# Design review: a nanobody against a bacterial conserved domain protein

The target is a bacterial protein annotated as a conserved domain protein, and the sequence here may be one domain of it. Its binding site is a helical surface where acidic side chains mix with hydrophobic ones.

Target sequence: MLLKDNQELQLIKNSIIEGMLDYIVNDDNPAYTKADVEEFDRILEEHLLALSKTENKNSAMKCVKMTVIKLNQLNQKAGEELIETDQREGICEYIIKAGVLLGFNNENEDITEEWREW

Starting nanobody: QVKLEESGGGLVQAGGSLRLSCAASERSPSWTAMAWFRQAPGAEREFVAVIGWSLGSTYYADSVKGRFTISRDNAKVTVYLQMNNLKREDTAVYFCAVRLRYTPRLSPEMFAYWGQGTQVTVSS

Co-folded model of the target and the binder:
């Protein structure tokens, strides 16, 4: 089974995206755009593809680092308002779960903490 | 007060099909998803299927994946559950429910409003 086809990962990601899109629709002057949400979606999907090609924990952690750095940059572009507490929790769950499914880390390891700025 | 009313339950032979409906008395912009749960006698209420309000994204319990389809009517606050290839273990009271928070969690405590339930009985 491909990571991109995992229902739980898609449920987590779509839950975050639904909240972002609802914010954009309901705010008079939103801090970020639909294009930012599309880039967010792309970053997480690309993470699953890259992670699936890794063969050991060291290369998997490089994928995690790169994804977190891309999210740092996207959040900075959005004035630090794209990723708030609810998004942070969901993103961390998504990244950690993807690693668990491939056997690289445990559910109790916060493998994103070292690099995230959100 | 919001009321959820399930219909479409009944007695069906194994291998058969049923379509459940859940109609809401009113609409609220705070709703994030609608779901089906079921409860067999002596068991805890278990998740069956969910459809997100904004994206229409769907998720299914492993036990029903490929056999059940959740859908909704965009013009009405109504969700459906098409149940195909029914098995005896699908026998339960089916409840529809509404979620108000954006969360991937599918446990019953995440859902705020519940219908009264409709009985589905699958016979051999």
């Amino acid at each position: 089974m491909l990571l991109k086809d995992n229902q739980e990962l898609q449920l987590i990601k779509n839950s975050i995206i639904e909240g972002m899109l609802d914010y954009i629709v309901n705010d008079d002057n939103p801090a970020y755009t639909k294009a930012d949400v599309e880039e967010f979606d792309r970053i997480l999907e690309e993470h699953l593809l890259a992670l699936s090609k890794t063969e050991n924990k060291n290369s998997a952690m490089k994928c995690v680092k790169m994804t977190v750095i891309k999210l740092n940059q996207l959040n900075q572009k959005a004035g630090e308002e794209l990723i708030e507490t609810d998004q942070r929790e969901g993103i961390c769950e998504y990244i950690i779960k993807a690693g668990v499914l491939l056997g690289f880390n445990n559910e109790n390891e916060d493998i994103t903490e070292e690099w995230r700025e959100w | 007060q919001v009321k959820l009313e399930e219909s479409g339950g009944g007695l069906v032979q194994a291998g058969g099909s049923l379509r459940l409906s859940c109609a809401a008395s009113e609409r609220s912009p705070s709703w994030t998803a609608m779901a089906w749960f079921r409860q067999a006698p002596g068991a805890e209420r278990e998740f069956v299927a969910v459809i997100g309000w904004s994206l229409g994204s769907t998720y299914y319990a492993d036990s029903v994946k490929g056999r059940f389809t959740i859908s909704r009517d965009n013009a009405k606050v109504t969700v459906y559950l098409q149940m195909n290839n029914l098995k005896r273990e699908d026998t339960a009271v089916y409840f529809c429910a509404v979620r108000l928070r954006y969360t991937p969690r599918l446990s019953p405590e995440m859902f705020a409003y519940w219908g009264q339930g409709t009985q589905v009985t699958v016979s051999s």

All structures and effects on binding are computed from a structure prediction model's view of the interface, not measured. Numbering is sequential along each chain and follows no antibody scheme. Each mutant is built on and compared with the working design, the best so far.

## CDR3 and CDR2 along the target helices

With R105I, affinity for the target will probably decrease. Arg105 in CDR3 only grazes target Glu93, yet the isoleucine mutant cannot be placed reliably. A positive charge may help near this acidic surface even without a close contact.

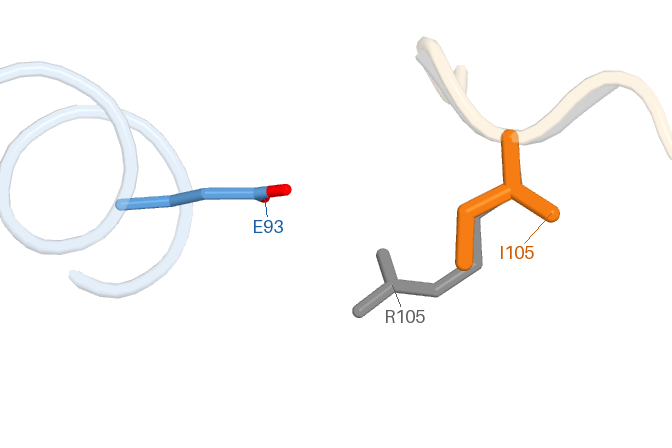
R105I is overlaid on the earlier pose near target Glu93, with the old side chain gray, the new one orange and the target blue. The close-ups each come from a single predicted structure, whose polar contacts are dashed; only those that persist from model to model count as bonds in the text.

For S57L, the predicted direction of binding is downward. Ser57 in CDR2 lightly touches target Asn14 and Glu18, and leucine leaves the binding position uncertain. A larger, nonpolar side chain may suit these polar neighbours poorly.

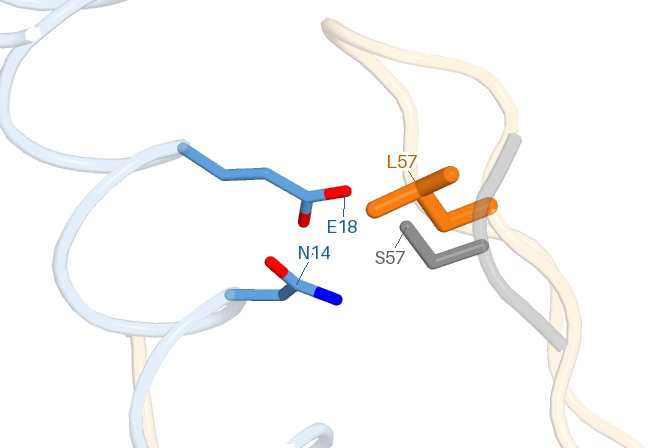
S57L is shown beside target Asn14 and Glu18.

As a result of T103R, predicted affinity is lost. Thr103 in CDR3 has a backbone hydrogen bond with target Ser15, whereas the mutant has no dependable placement. Arginine may be too long for a loop lying this close to the helix.

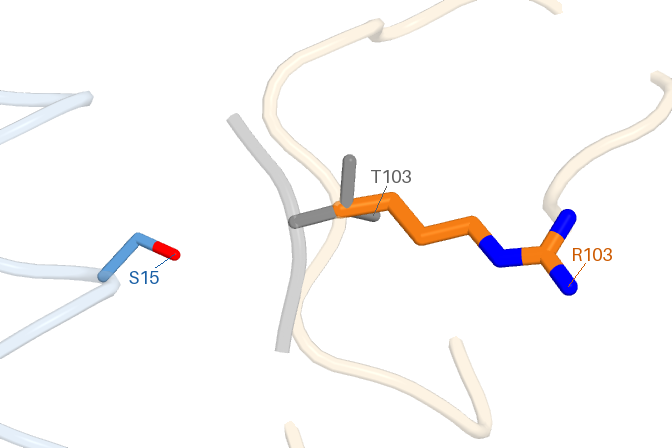
T103R is overlaid on the earlier pose near target Ser15.

The L55T and Y59S mutant is dropped, as it is predicted to bind worse. In CDR2, Leu55 rests against target Asn14 and Glu18, and Tyr59 against target Gln7 and Leu11. Both replacements offer less packing surface, which may explain why the complex becomes uncertain, but their effects cannot be separated.

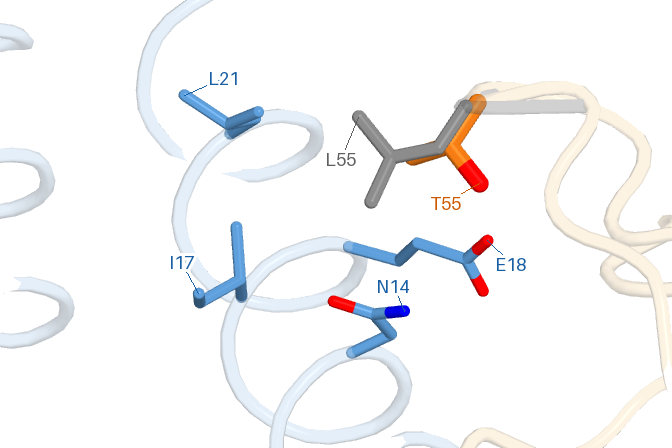
L55T is overlaid on the earlier pose among target Asn14, Ile17, Glu18 and Leu21.

## The surfaces around target Glu18 and Leu11

With S54H and P104W together, affinity will probably increase greatly, and both enter the working design. In CDR2, Ser54 only brushes target Glu18. His54 lies against Glu18, Leu21 and Asp22, with a hydrogen bond to Asp22 and a backbone hydrogen bond to Glu18. In CDR3, Trp104 keeps proline's contacts with target Leu11 and Ile12 and extends to Glu89, Gly90 and Glu93.

Binder Trp53 and Leu55 also gain backbone hydrogen bonds to Glu18, and Leu55 reaches Leu21, while binder Tyr102 loses contact with Glu18. Plausibly, histidine anchors CDR2 while the broad indole bridges two helical segments, though this mutant alone cannot divide the credit.

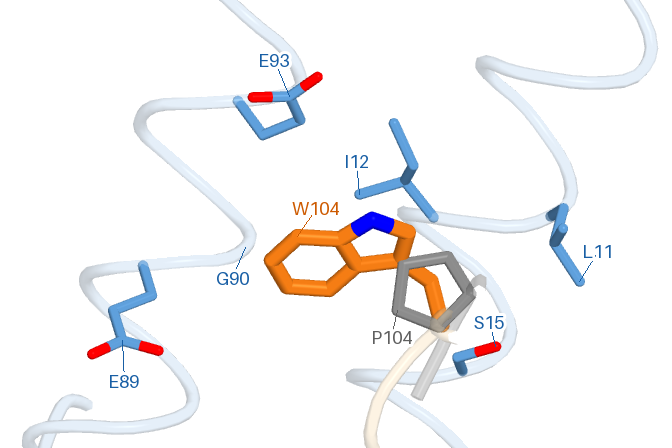
P104W is shown with target Leu11, Ile12, Glu89, Gly90 and Glu93.

For R101Y with L106H, computed binding moves sharply downward. In CDR3, Arg101 has no persistent target contact, while Leu106 sits against target Leu11. The mutant finds no reliable binding position. Lost positive charge, a polar ring at a hydrophobic contact, or both could be responsible.

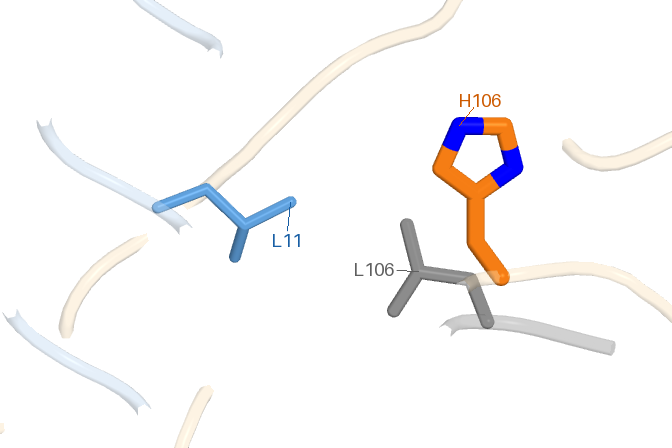
L106H is shown beside target Leu11.

As a result of W104S, much predicted affinity is lost. Serine still meets target Leu11 and Ile12 and hydrogen-bonds to Glu93, but gives up the packing across Glu89, Gly90 and Glu93. New hydrogen bonds from binder Ser57 and Thr103, to target Asn14 and Ser15 respectively, do not compensate. This isolates Trp104 as important, probably for the surface it covers.

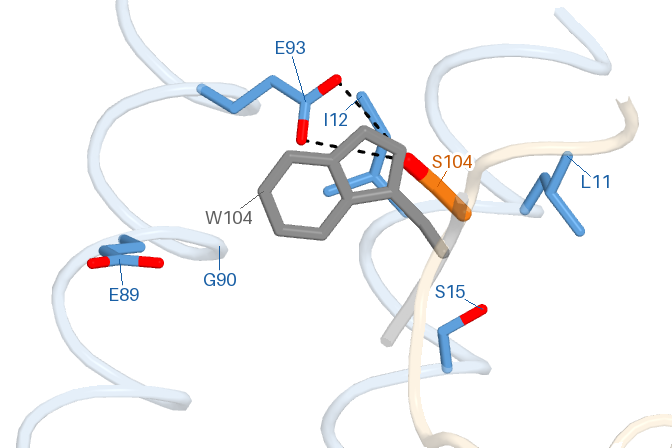
W104S is shown with target Leu11, Ile12, Glu89, Gly90 and Glu93.

## The CDR2 glycines

The G52R mutant is dropped, with far worse binding expected. Binder Gly52 makes only slight contact with target Glu18, and with arginine the nanobody cannot be positioned with confidence. Despite the complementary charge, there is probably too little room so close to the helix.

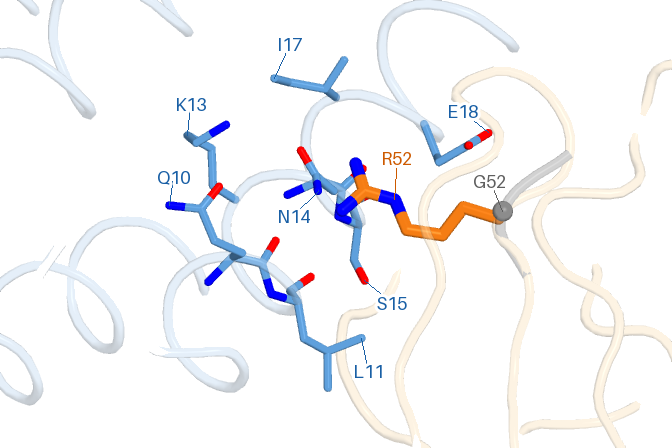
G52R is overlaid on the earlier pose near target Asn14, Ser15 and Glu18.

With G56D, affinity will probably stay about the same, and the working design keeps glycine. Binder Gly56 skims target Glu18, while aspartate makes no lasting contact. It may point into solvent, where its charge matters little.

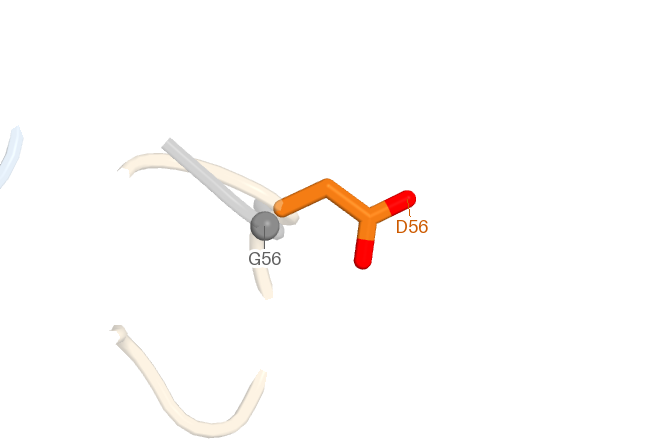
G56D is shown with no target residue close enough to draw.

## CDR1 and the flanks of the interface

For P29S, the predicted direction is upward, and the change is carried forward. Neither proline nor serine at this CDR1 position contacts the target steadily, and binder Trp104 loses its contact with target Leu11. The contacts do not explain the gain.

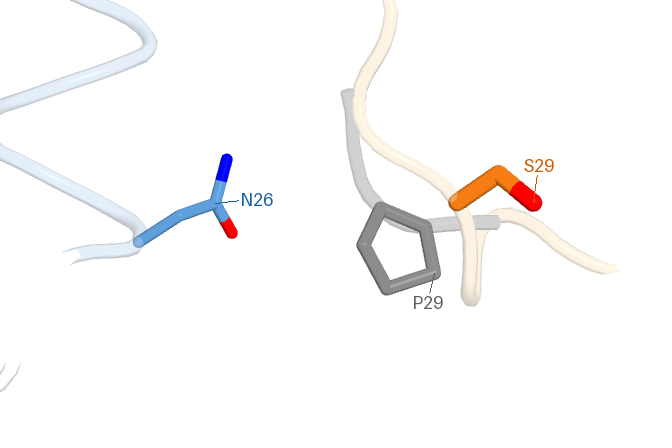
P29S is shown near target Asn26.

As a result of S57K and W104F, predicted affinity falls. Binder Ser57 now rests against target Asn14, which lysine only grazes. Phe104 retains target Ile12, Gly90 and Glu93 but misses Glu89. Binder Tyr59 also loses target Glu8, and binder Lys65 its hydrogen bond to target Gln7. The smaller ring may cover too little, but either change could cause the decline.

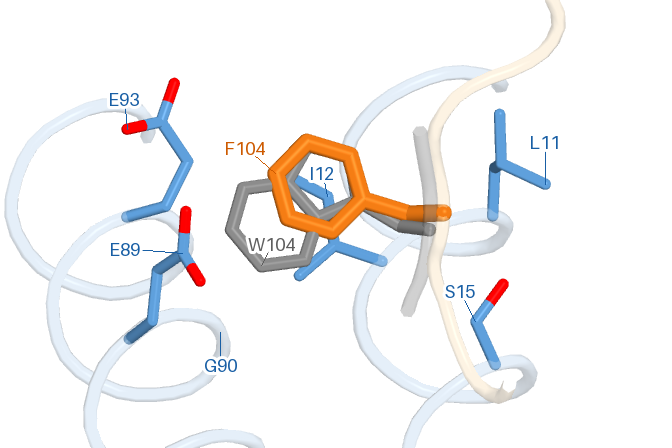
W104F is shown with target Ile12, Glu89, Gly90 and Glu93.

## The loops around target Asp22

The H54L mutant is dropped, as its modelled binding is far worse. Binder His54 touches target Leu21 and Asp22, hydrogen-bonds to Asp22 and has a backbone hydrogen bond with Glu18. Leucine yields no trustworthy complex. Its side chain cannot hydrogen-bond, which suggests that bulk alone is insufficient here.

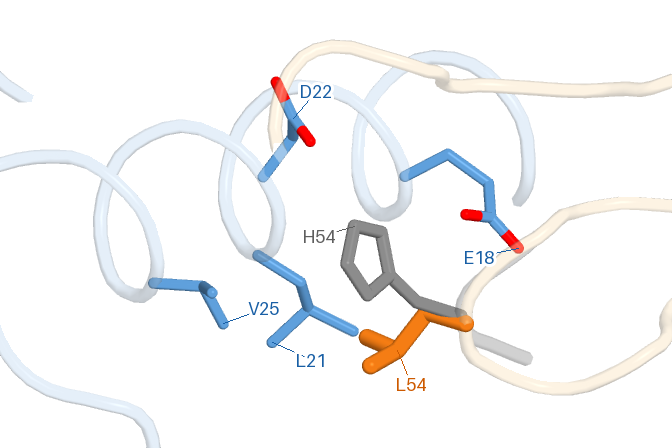
H54L is overlaid on the earlier pose among target Glu18, Leu21, Asp22 and Val25.

With Y102H, affinity will probably increase, and the change joins the working design. Like tyrosine, His102 in CDR3 lies against target Gly19 and Asp86 and hydrogen-bonds to Asp22, although it no longer packs against Asp22. The smaller polar ring may fit more comfortably between the two aspartates.

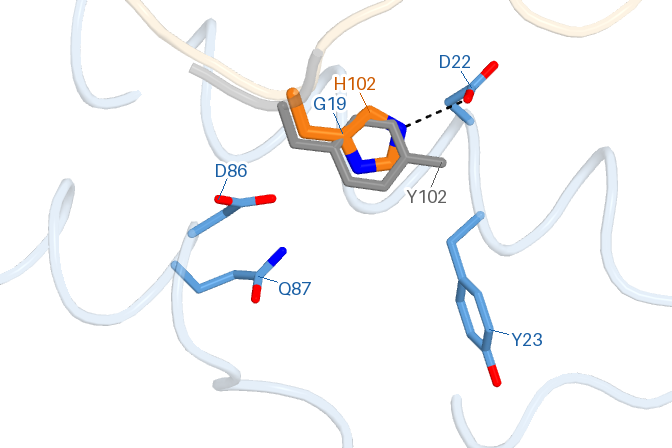
Y102H is shown with target Gly19, Asp22 and Asp86.

For H54I with H102Y, predicted binding heads steeply downward, and the nanobody adopts a different pose. Ile54 leaves histidine's patch of target Glu18, Leu21, Asp22 and Val25 for Glu89 and Glu93. Tyr102 moves to target Ser15, Ile16, Glu89, Gly90 and Glu93, so both hydrogen bonds to Asp22 disappear. Because earlier working designs accommodate Tyr102, H54I is the likelier cause of the shift.

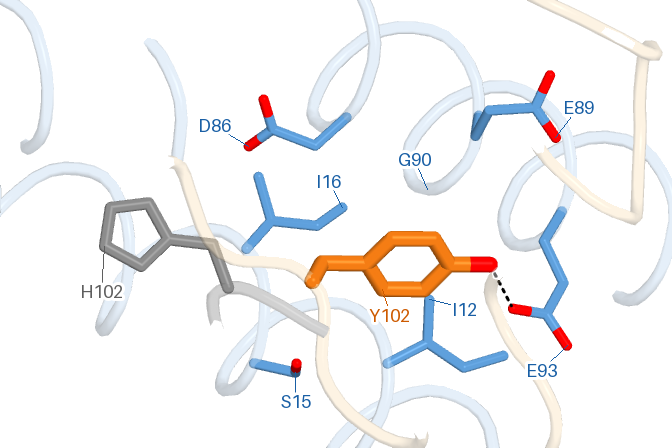
H102Y is shown with target Ser15, Ile16, Glu89, Gly90 and Glu93.

As a result of S30E, computed affinity is lost. Ser30 in CDR1 lightly touches target Asp22 and Asn26, and glutamate keeps only the faint Asp22 contact. Repulsion between the two carboxylates is a reasonable explanation.

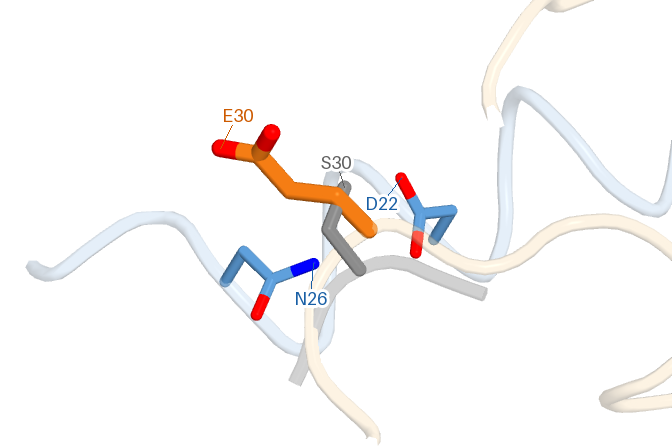
S30E is shown beside target Asp22 and Asn26.

The S30E and L106I mutant is dropped, with far worse binding predicted. Glu30 has no stable contact, and Ile106 only brushes target Leu11, where leucine sits snugly. Binder Thr32 loses target Asp22, although binder His102 gains packing there and framework Tyr60 gains a backbone hydrogen bond to target Gln7. The loss exceeds that of S30E alone, suggesting that isoleucine's branching fits Leu11 poorly.

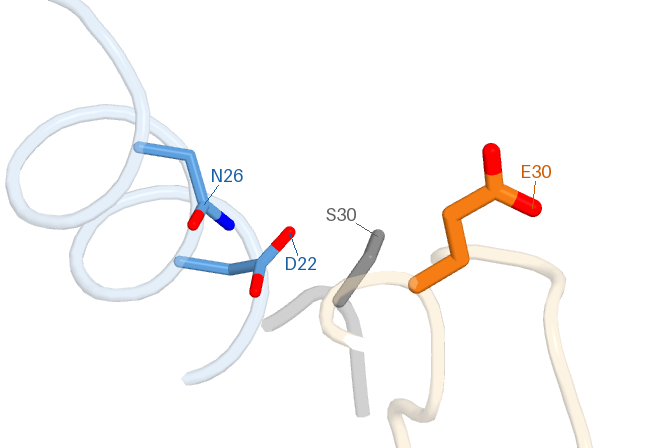
S30E, from the double mutant, is shown near target Asp22 and Asn26.

With H54K, affinity will probably decrease greatly. Lysine forms a salt bridge with target Asp22 but loses histidine's packing from Glu18 to Val25 and its backbone hydrogen bond. Binder Trp53 also loses its bond to Glu18, Leu55 loses target Ile17, and Thr32 loses Asp22. Gains at binder Ser57, His102 and Trp104 do not make up for this. Charge pairing apparently cannot replace the ring's fit.

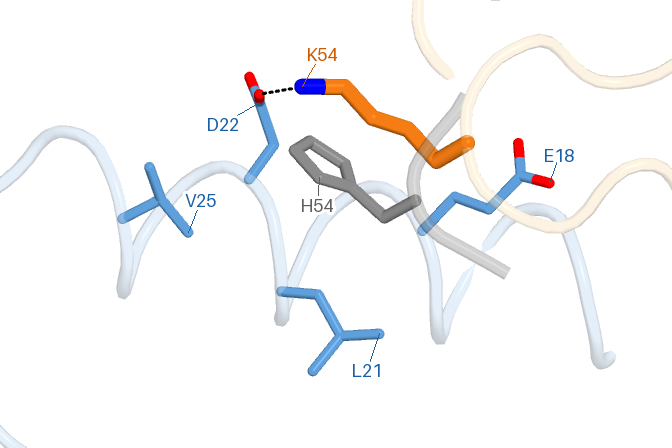
H54K is shown with target Glu18, Leu21, Asp22 and Val25.

## The whole interface

The best design carries P29S, S54H, Y102H and P104W. It is predicted to bind far better than the starting nanobody, and its interface is modelled with confidence.

Final sequence: QVKLEESGGGLVQAGGSLRLSCAASERSSSWTAMAWFRQAPGAEREFVAVIGWHLGSTYYADSVKGRFTISRDNAKVTVYLQMNNLKREDTAVYFCAVRLRHTWRLSPEMFAYWGQGTQVTVSS

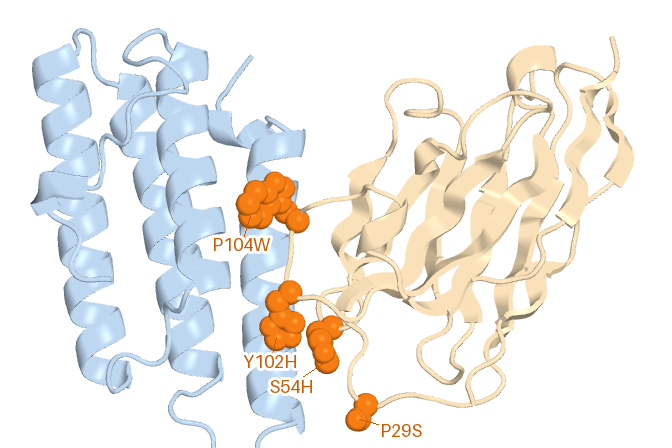
The final complex shows the target in pale blue and the binder in pale orange, with the changed side chains as orange spheres.

The predictions favor two anchors on the binder. His54 combines ring packing with a hydrogen bond to target Asp22, and neither an aliphatic side chain nor lysine substitutes for it. Trp104 supplies a broad aromatic face from target Ile12 to Glu89, Gly90 and Glu93.

Around them, the predictions favor histidine over tyrosine at binder position 102, as another partner for Asp22, and serine over proline at 29. They also support keeping the backbone hydrogen bonds from binder residues 53 to 55 to target Glu18, the packing of binder Leu55 and Tyr59 along the helix, and binder Leu106 against target Leu11.

They disfavor bulky replacements at binder positions 52, 57 and 103, glutamate at 30, and isoleucine in place of Arg105. Although the site is acidic, no mutant that adds lysine or arginine improves predicted binding, so close fit appears to matter more than added positive charge.